# Side-chain edits in a nanobody against the sulfurtransferase TusA

The target is the sulfurtransferase TusA from Pseudomonadota.

Target sequence: MTDSSQIMLNPALLSDDAFCQDWGLFRSGEHNNLNINAQIEHYVDGKGLACPMPLLKLKMALKKTALGHAVYVTATDPNSKRDIAAFCQHAGYTLVQHTSITPSENTTDTIFHSIITKNC

Starting nanobody, numbered sequentially along the chain: QVQLQESGGGLVQAGGSLRLSCAASGSDFIPNLMGWYRQAPGKQRELLASITRSGRALYADSVKDRFTISRDNAKNTVYLQINSLKPEDTAVYYCNSLVYLEGNILQEYWGQGTQVTVSS

The predicted pose of the binder on its target:
Amino acid sequence: MTDSSQIMLNPALLSDDAFCQDWGLFRSGEHNNLNINAQIEHYVDGKGLACPMPLLKLKMALKKTALGHAVYVTATDPNSKRDIAAFCQHAGYTLVQHTSITPSENTTDTIFHSIITKNC
Amino acid sequence: QVQLQESGGGLVQAGGSLRLSCAASGSDFIPNLMGWYRQAPGKQRELLASITRSGRALYADSVKDRFTISRDNAKNTVYLQINSLKPEDTAVYYCNSLVYLEGNILQEYWGQGTQVTVSS
Repeated sequence: MTDSSQIMLNPALLSDDAFCQDWGLFRSGEHNNLNINAQIEHYVDGKGLACPMPLLKLKMALKKTALGHAVYVTATDPNSKRDIAAFCQHAGYTLVQHTSITPSENTTDTIFHSIITKNC
Repeated sequence: QVQLQESGGGLVQAGGSLRLSCAASGSDFIPNLMGWYRQAPGKQRELLASITRSGRALYADSVKDRFTISRDNAKNTVYLQINSLKPEDTAVYYCNSLVYLEGNILQEYWGQGTQVTVSS
């Protein structure tokens, strides 16, 4: 109710259930008032992958991403959160990160959400 | 402008059941994701269940044995069947949706909430 909760995106992502559910967690999480002005062109599901695989998949997606558009990456390995941040700082890409907790049986699994804008 | 209206809440005895409904109106588009959350006094809002347009459901572990989410895309309505209710289930229950709008925009909407009170 209280936030601007819209995003521009490549419509092909809407048929991807993993994207829809991850985005729902991102928008309903602790930091749901983030402003993202770039169109999300690609989604990388890096949940369950160990570093460096989420970063490598991000790099591959960025090669296909138009200037000014973004890649949305989810990961569960905390090393991947750090690797993505370092990569974006070095490359000069805008990075928005958010952490959410998935429902799980005995522990909370943490999902690290990253949105990277190819602005150079 | 999409509006979400919850219904089906109320007072119920422990061990009872309720069926919550949430109808989305004001858009020609079928919501890409619909979900149910609850918030008890003094606690953070928690995800209970979500369901994609294709029918893929996700449940919080705390409720997966007692709660069932379903949706009717022809009516743009999501349901939450809540069985074997306990006093701990007392909360305001909120509906949430992600709706694709013209201009490649994915927009989040929240309902006003419906009170569920479970007496022992």

All structures and binding outcomes here are computed predictions, with no experimental measurement behind them.

## Trial 1: Leu58Asn/Gln107Thr

The predicted effect of Leu58Asn/Gln107Thr on affinity is detrimental. In CDR2, Leu58 packs against target Gln21, whereas asparagine only grazes target Asp17 and Cys20. In CDR3, threonine keeps Gln107's packing on target Gln6 but loses both hydrogen bonds to target Ser5, perhaps for lack of reach. The binder shifts, and although new contacts form elsewhere, its Thr52 lets go of target Asp17.

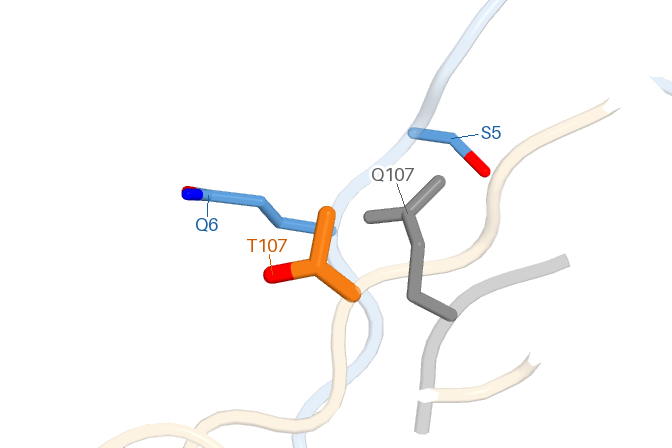
Gln107Thr beside target Ser5 and Gln6, with the old side chain gray, the new one orange and target residues blue. Dashes in these pictures mark polar contacts in a single prediction; a bond that most other predictions lack is treated as absent in the text.

## Trial 2: Asn32Asp/Tyr59Leu

With Asn32Asp/Tyr59Leu, affinity will probably decrease sharply. Asn32 in CDR1 rests on target Leu14, while Tyr59 in CDR2 just brushes target Pro103. The variant cannot be placed with confidence, so its contacts are unknown. A charge beside a hydrophobic leucine is one plausible cost.

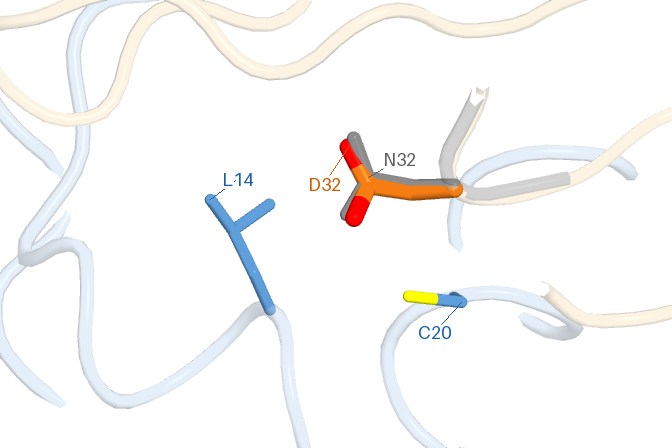
Asn32Asp laid onto the earlier design's pose, with target Leu14 and Cys20.

## Trial 3: Leu33Ile/Glu108Gly

The Leu33Ile/Glu108Gly binder is predicted to bind far more weakly than the running best. Leu33 in CDR1 lies against target Cys20 and Gln21, and Glu108 in CDR3 hydrogen-bonds through its backbone to target Ser5. No reliable complex emerges. Isoleucine branches closer to the backbone and may fit poorly, while glycine may loosen the loop.

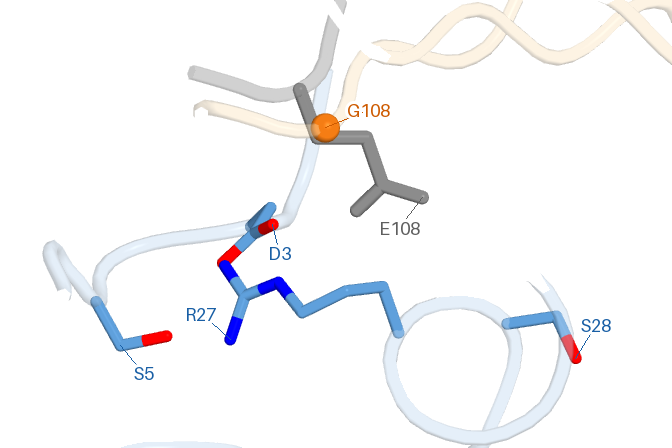
Glu108Gly with target Asp3, Ser5, Arg27 and Ser28.

## Trial 4: Ser50Arg/Glu108Tyr

With Ser50Arg/Glu108Tyr introduced, modelled affinity falls steeply. Ser50 in CDR2 sits at the margin of target Gln21, where a long arginine may lack room. Tyrosine replaces the acid beside target Ser5 with a bulky, neutral ring. The binding geometry becomes uncertain, and either edit could be responsible.

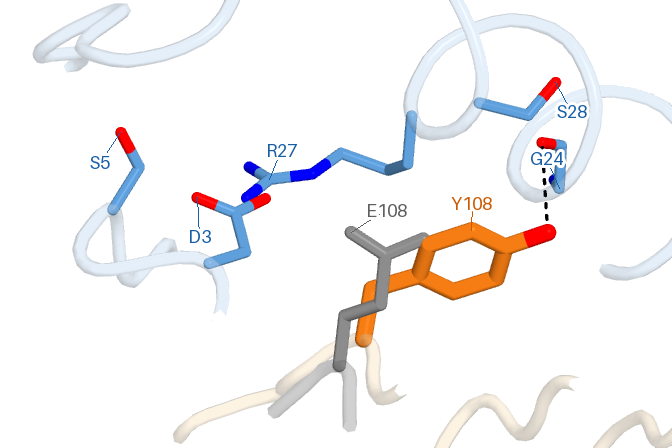
Glu108Tyr with target Asp3, Ser5, Gly24, Arg27 and Ser28.

## Trial 5: Gly103Ala/Asn104Leu

Swapping in Gly103Ala/Asn104Leu is expected to leave a weaker binder. In CDR3, position 103 loses its faint contact with target Met8. Leu104 keeps the backbone hydrogen bond to target Leu9 but packs on target Gln39 instead of Pro11. The pose moves, parting binder Thr52 from target Asp17. Glycine and asparagine both suit tight turns, so replacing them may strain the loop.

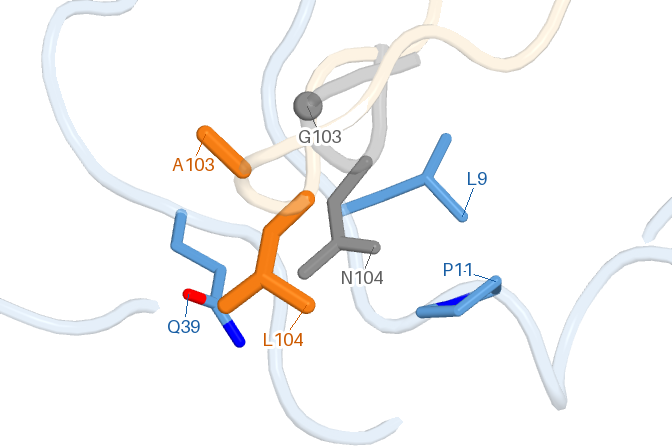
Gly103Ala/Asn104Leu with target Leu9, Pro11 and Gln39.

## Trial 6: Leu58Ser/Leu106Gln

The computed effect of Leu58Ser/Leu106Gln is strongly detrimental. Leu106 in CDR3 pairs its backbone with target Ile7 and packs among target Leu9, Leu14 and Trp23. Glutamine's polar amide is probably ill suited to that hydrophobic cluster, and serine offers target Gln21 less surface than Leu58 does. The variant finds no dependable binding mode.

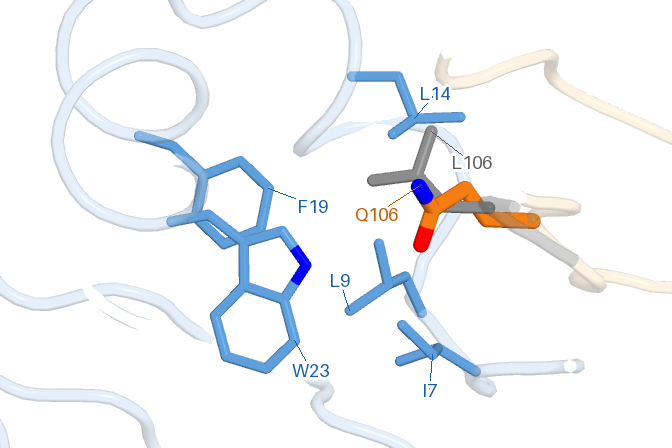
Leu106Gln with target Ile7, Leu9, Leu14, Phe19 and Trp23.

## Trial 7: Arg56Leu/Ile105Ser

Given Arg56Leu/Ile105Ser, affinity is likely to drop greatly. Arg56 in CDR2 lies against target Asp17 and bonds through its backbone to target Gln21, while Ile105 in CDR3 packs on target Gln6. The new complex is too uncertain to read. Losing a positive charge beside an aspartate could matter, as could losing isoleucine's packing surface.

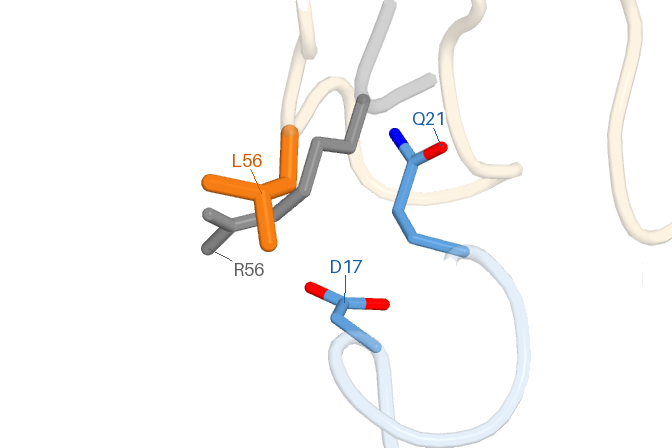
Arg56Leu with target Asp17 and Gln21.

## Trial 8: Leu33Glu/Tyr100Asp

Leu33Glu/Tyr100Asp gives a binder predicted to be much weaker than the running best. Leu33 covers target Cys20 and Gln21, and Tyr100 in CDR3 covers target Pro11 and Leu14. Both become acids, which are costly to bury against largely nonpolar surface. That may be why no trustworthy pose results.

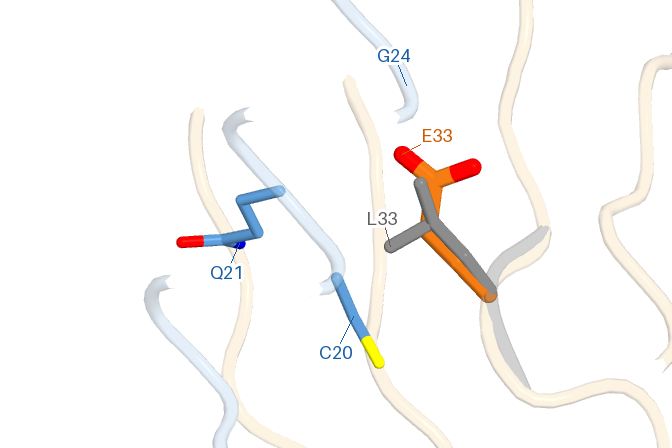
Leu33Glu laid onto the earlier design's pose, with target Cys20, Gln21 and Gly24.

## Trial 9: Ile105Phe/Glu108Arg

Once Ile105Phe/Glu108Arg is introduced, predicted affinity falls a long way. Phenylalanine puts a broad ring where isoleucine meets target Gln6. Arginine reverses the charge at the position that contacts target Ser5, and nearby target Arg27 could repel it. With the binder's placement unresolved, both explanations remain conjecture.

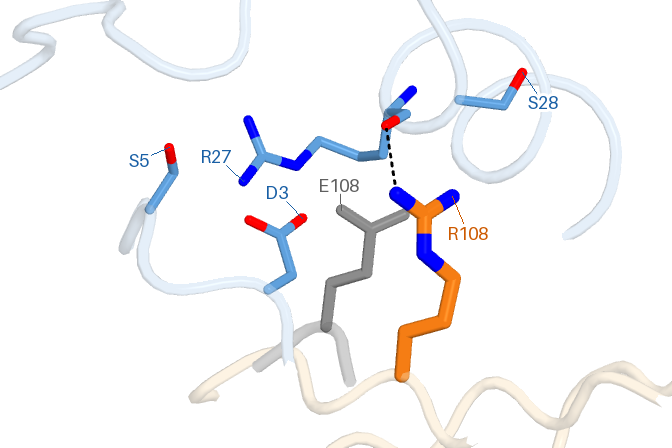
Glu108Arg with target Asp3, Ser5, Arg27 and Ser28.

## Trial 10: Leu33Val/Ile105Thr

Swapping in Leu33Val/Ile105Thr is predicted to leave a far weaker binder. Valine shortens the side chain facing target Cys20 and Gln21, and threonine makes the one on target Gln6 smaller and more polar. Even these modest changes yield no convincing complex, suggesting that at least one position needs a close fit.

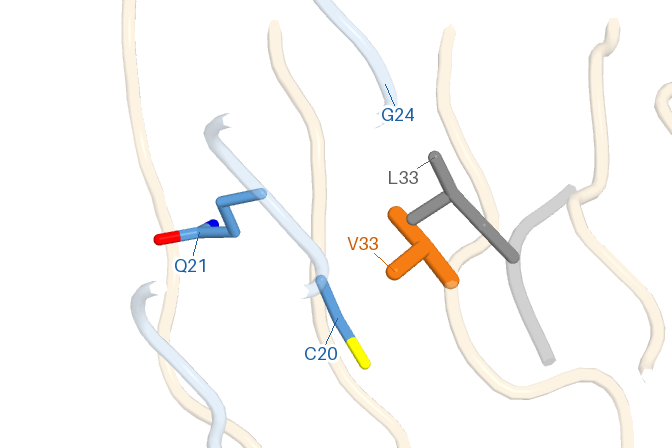
Leu33Val with target Cys20, Gln21 and Gly24.

## Trial 11: Asn32Pro/Leu106Phe

The predicted effect of Asn32Pro/Leu106Phe is beneficial, and this design becomes the running best. Proline keeps the contact with target Leu14, offering a nonpolar ring that may also stiffen CDR1. Phe106 retains the backbone bond to target Ile7 and the packing on target Leu9 and Leu14, but loses target Trp23, as does binder Leu98.

Elsewhere, binder Asn104 gains a hydrogen bond to target Gln39, and binder Leu101 reaches target Gln6. In this design, binder Glu108 forms a salt bridge with target Arg27. The gain cannot be assigned to either edit alone.

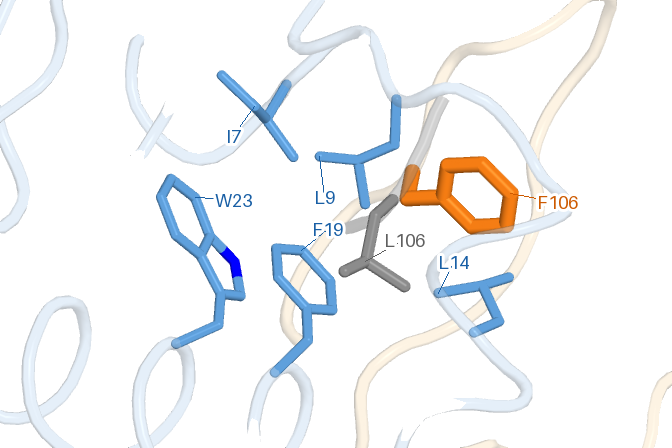
Leu106Phe with target Ile7, Leu9, Leu14, Phe19 and Trp23.

## Trial 12: Asn104Ser/Glu108Gln

With Asn104Ser/Glu108Gln, affinity will probably decrease. Serine preserves the backbone bond to target Leu9 but loses asparagine's contacts with target Pro11 and Gln39. Gln108 still lies on target Arg27 and makes a backbone bond with target Ser5, yet being neutral it cannot form the salt bridge. Backbone pairing apparently does not make up for these side-chain losses.

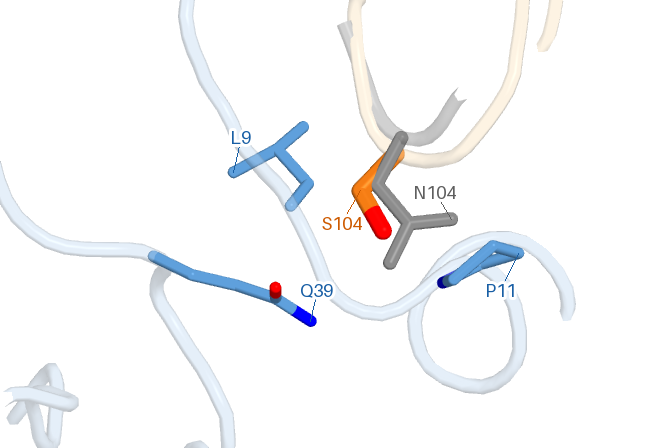
Asn104Ser with target Leu9, Pro11 and Gln39.

## Trial 13: Leu33Ile/Ile105Asn

The Leu33Ile/Ile105Asn binder is computed to bind far more weakly than the running best. Ile33 still touches target Cys20, while Asn105 leaves target Gln6 for Met8. Binder Thr52 loses its hydrogen bond to target Asp17, although binder Arg56 gains a salt bridge there. These exchanges do not readily explain so large a decline.

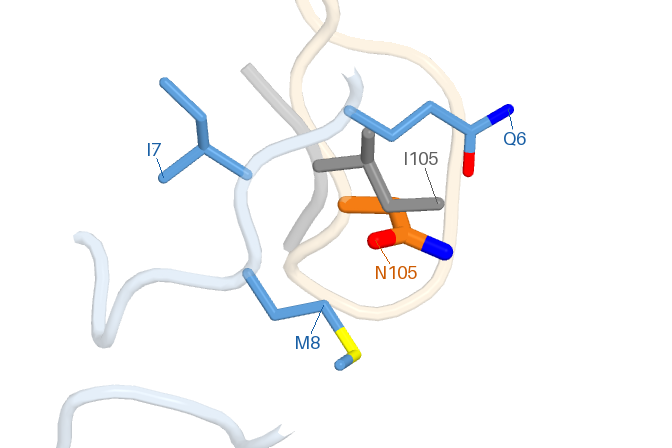
Ile105Asn with target Gln6, Ile7 and Met8.

## Trial 14: Arg56Lys/Glu108Asp

With Arg56Lys/Glu108Asp introduced, modelled affinity rises, and both edits are carried forward. Lysine keeps the packing on target Asp17 and the backbone bond to target Gln21, though not arginine's other contacts with Gln21. Aspartate keeps the salt bridge to target Arg27. No contact is added to explain the gain, but both charges survive, and a shorter acid may lose less freedom on binding.

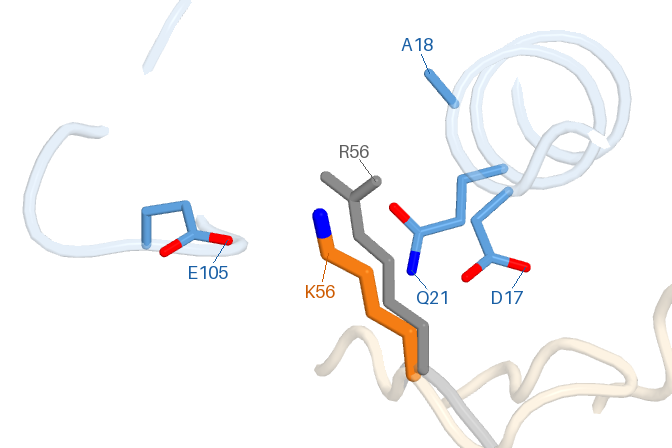
Arg56Lys with target Asp17, Ala18, Gln21 and Glu105.

## Trial 15: Phe29Ile/Asp108Gly

Swapping in Phe29Ile/Asp108Gly is expected to weaken the binder. Phe29 in CDR1 packs on target Leu14 in the running best, but the smaller isoleucine holds no lasting contact. Glycine gives up the salt bridge with target Arg27. Binder Gly108 and Gln107 form new hydrogen bonds to target Ser4, which seem insufficient compensation.

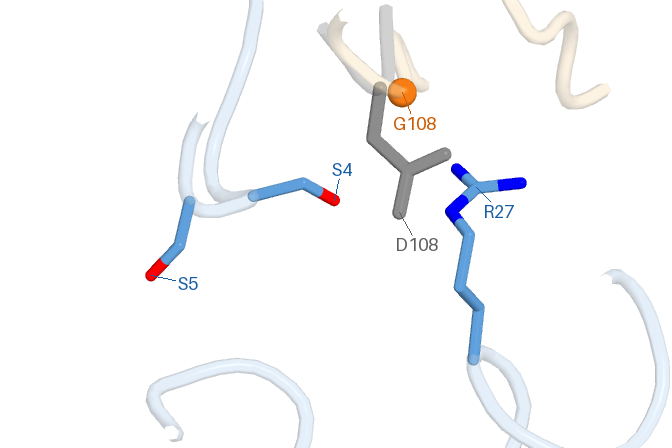
Asp108Gly with target Ser4, Ser5 and Arg27.

## Trial 16: Pro32Ile/Leu101Phe

The modelled effect of Pro32Ile/Leu101Phe is detrimental. Isoleucine still meets target Leu14 but lacks proline's backbone constraint. In CDR3, Phe101 fails to keep leucine's contact with target Gln6, and binder Asn104 separates from target Gln39. Binder Leu98 and Tyr100 regain some packing, so the contacts give a mixed account, and greater loop flexibility may contribute.

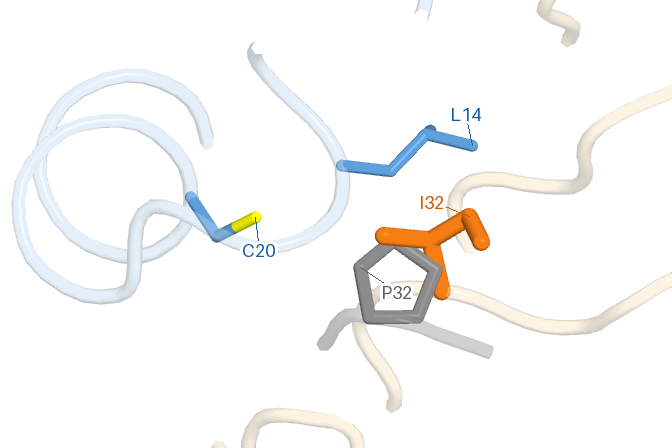
Pro32Ile with target Leu14 and Cys20.

## Trial 17: Ala57Ile/Phe106Leu

Given Ala57Ile/Phe106Leu, affinity will probably increase, making this the running best. Position 57 in CDR2 only skims target Gln21, before and after. The restored Leu106 keeps its backbone bond to target Ile7 and packs on target Phe19 and Trp23 as well as Leu9 and Leu14.

The pose shifts, bringing binder Leu33 onto target Gln21 and binder Leu98 onto target Trp23 and Gly24, at the cost of hydrogen bonds from binder Lys56 and Asn104. Leucine may let the surfaces nest more closely. This hints that Pro32 drove the gain in trial 11, although neither trial isolates an edit.

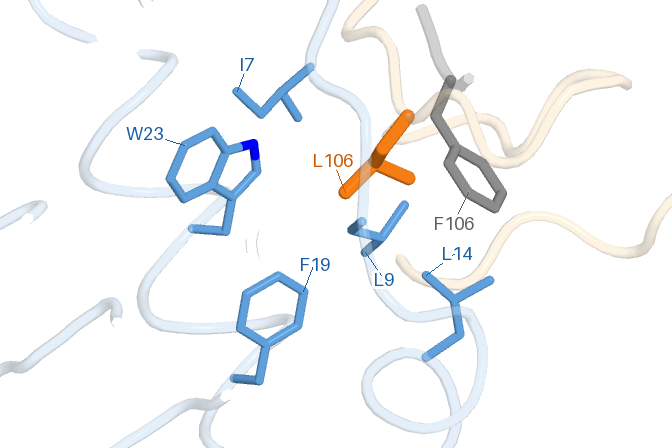
Phe106Leu with target Ile7, Leu9, Leu14, Phe19 and Trp23.

## Trial 18: Ser54Ile/Tyr100Trp

Ser54Ile/Tyr100Trp gives a binder predicted to be far weaker than the running best. In CDR2, isoleucine replaces serine's hydrogen bond to target Asp17 with simple packing, depriving the carboxylate of a partner. Trp100 adds target Leu9 to its contacts with Pro11 and Leu14. However, binder Leu33 loses target Cys20 and binder Leu98 loses target Gly24, so the larger ring may prop the surfaces apart.

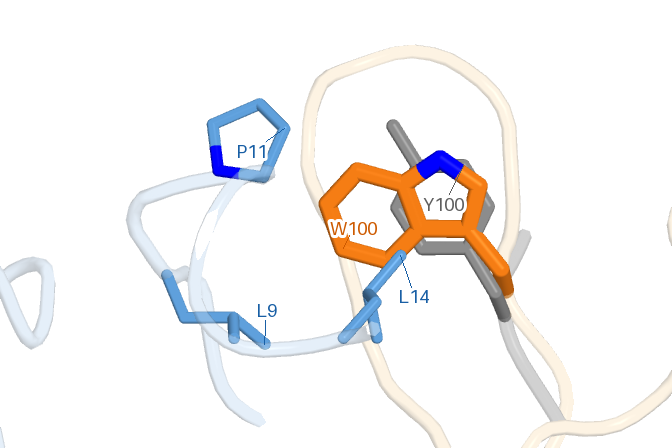
Tyr100Trp with target Leu9, Pro11 and Leu14.

## Trial 19: Leu98Ile/Leu106Met

With Leu98Ile/Leu106Met introduced, computed affinity falls sharply. Leu98 in CDR3 spans target Cys20, Trp23 and Gly24, whereas isoleucine reaches only Trp23. Met106 stays in the hydrophobic cluster but trades target Leu14 for Ile7. Binder Leu33 also loses target Cys20 and Gln21. Both replacements are hydrophobic, so shape appears to matter here as well as polarity.

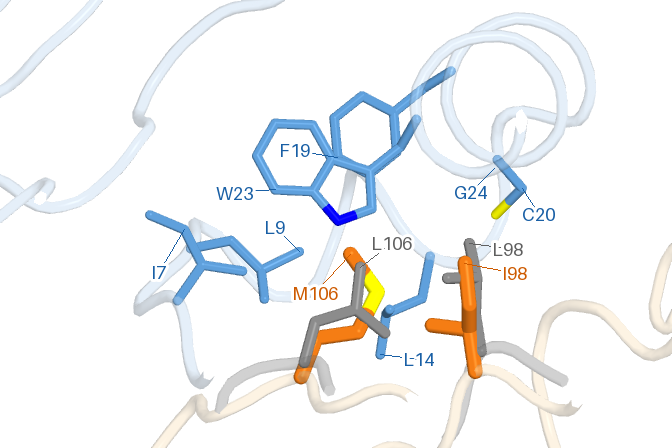
Leu98Ile/Leu106Met with target Ile7, Leu9, Leu14, Phe19, Cys20, Trp23 and Gly24.

## What the target wants from a binder

The best design comes from trial 17 and differs from the start by Asn32Pro/Arg56Lys/Ala57Ile/Glu108Asp. It is predicted to bind far better than the starting nanobody, and its modelled interface is confident.

Final sequence: QVQLQESGGGLVQAGGSLRLSCAASGSDFIPPLMGWYRQAPGKQRELLASITRSGKILYADSVKDRFTISRDNAKNTVYLQINSLKPEDTAVYYCNSLVYLEGNILQDYWGQGTQVTVSS

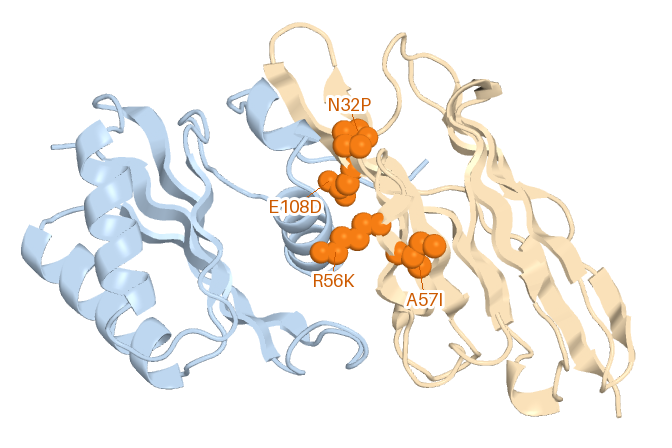
The whole final complex, with the target pale blue, the binder pale orange and the side chains that differ from the start as orange spheres.

The predictions favor a closely fitted hydrophobic core on the target's helical surface from Pro11 to Gly24, together with its Leu9. The binder supplies leucines at 33, 98 and 106, with Pro32 and Tyr100 against target Leu14. CDR3 also pairs its backbone with the target's N-terminal loop, Asn104 with Leu9 and Leu106 with Ile7, while binder Ile105 and Gln107 rest on target Gln6.

Around this core, the predictions favor complementary polar groups. Target Asp17 takes hydrogen bonds from binder Thr52 and Ser54, with a positive residue alongside at 56. Target Arg27 pairs with an acid at binder position 108, aspartate in the best design. The binder's framework adds contacts with target Ser28, Pro103 and Ser104.

The predictions argue against polar or charged residues in the core, isoleucine or valine in place of its leucines, replacing Ile105, and removing the partners of target Asp17 or Arg27. Because every trial changes two residues, these preferences are best supported where several variants agree, as at binder positions 33, 105 and 108.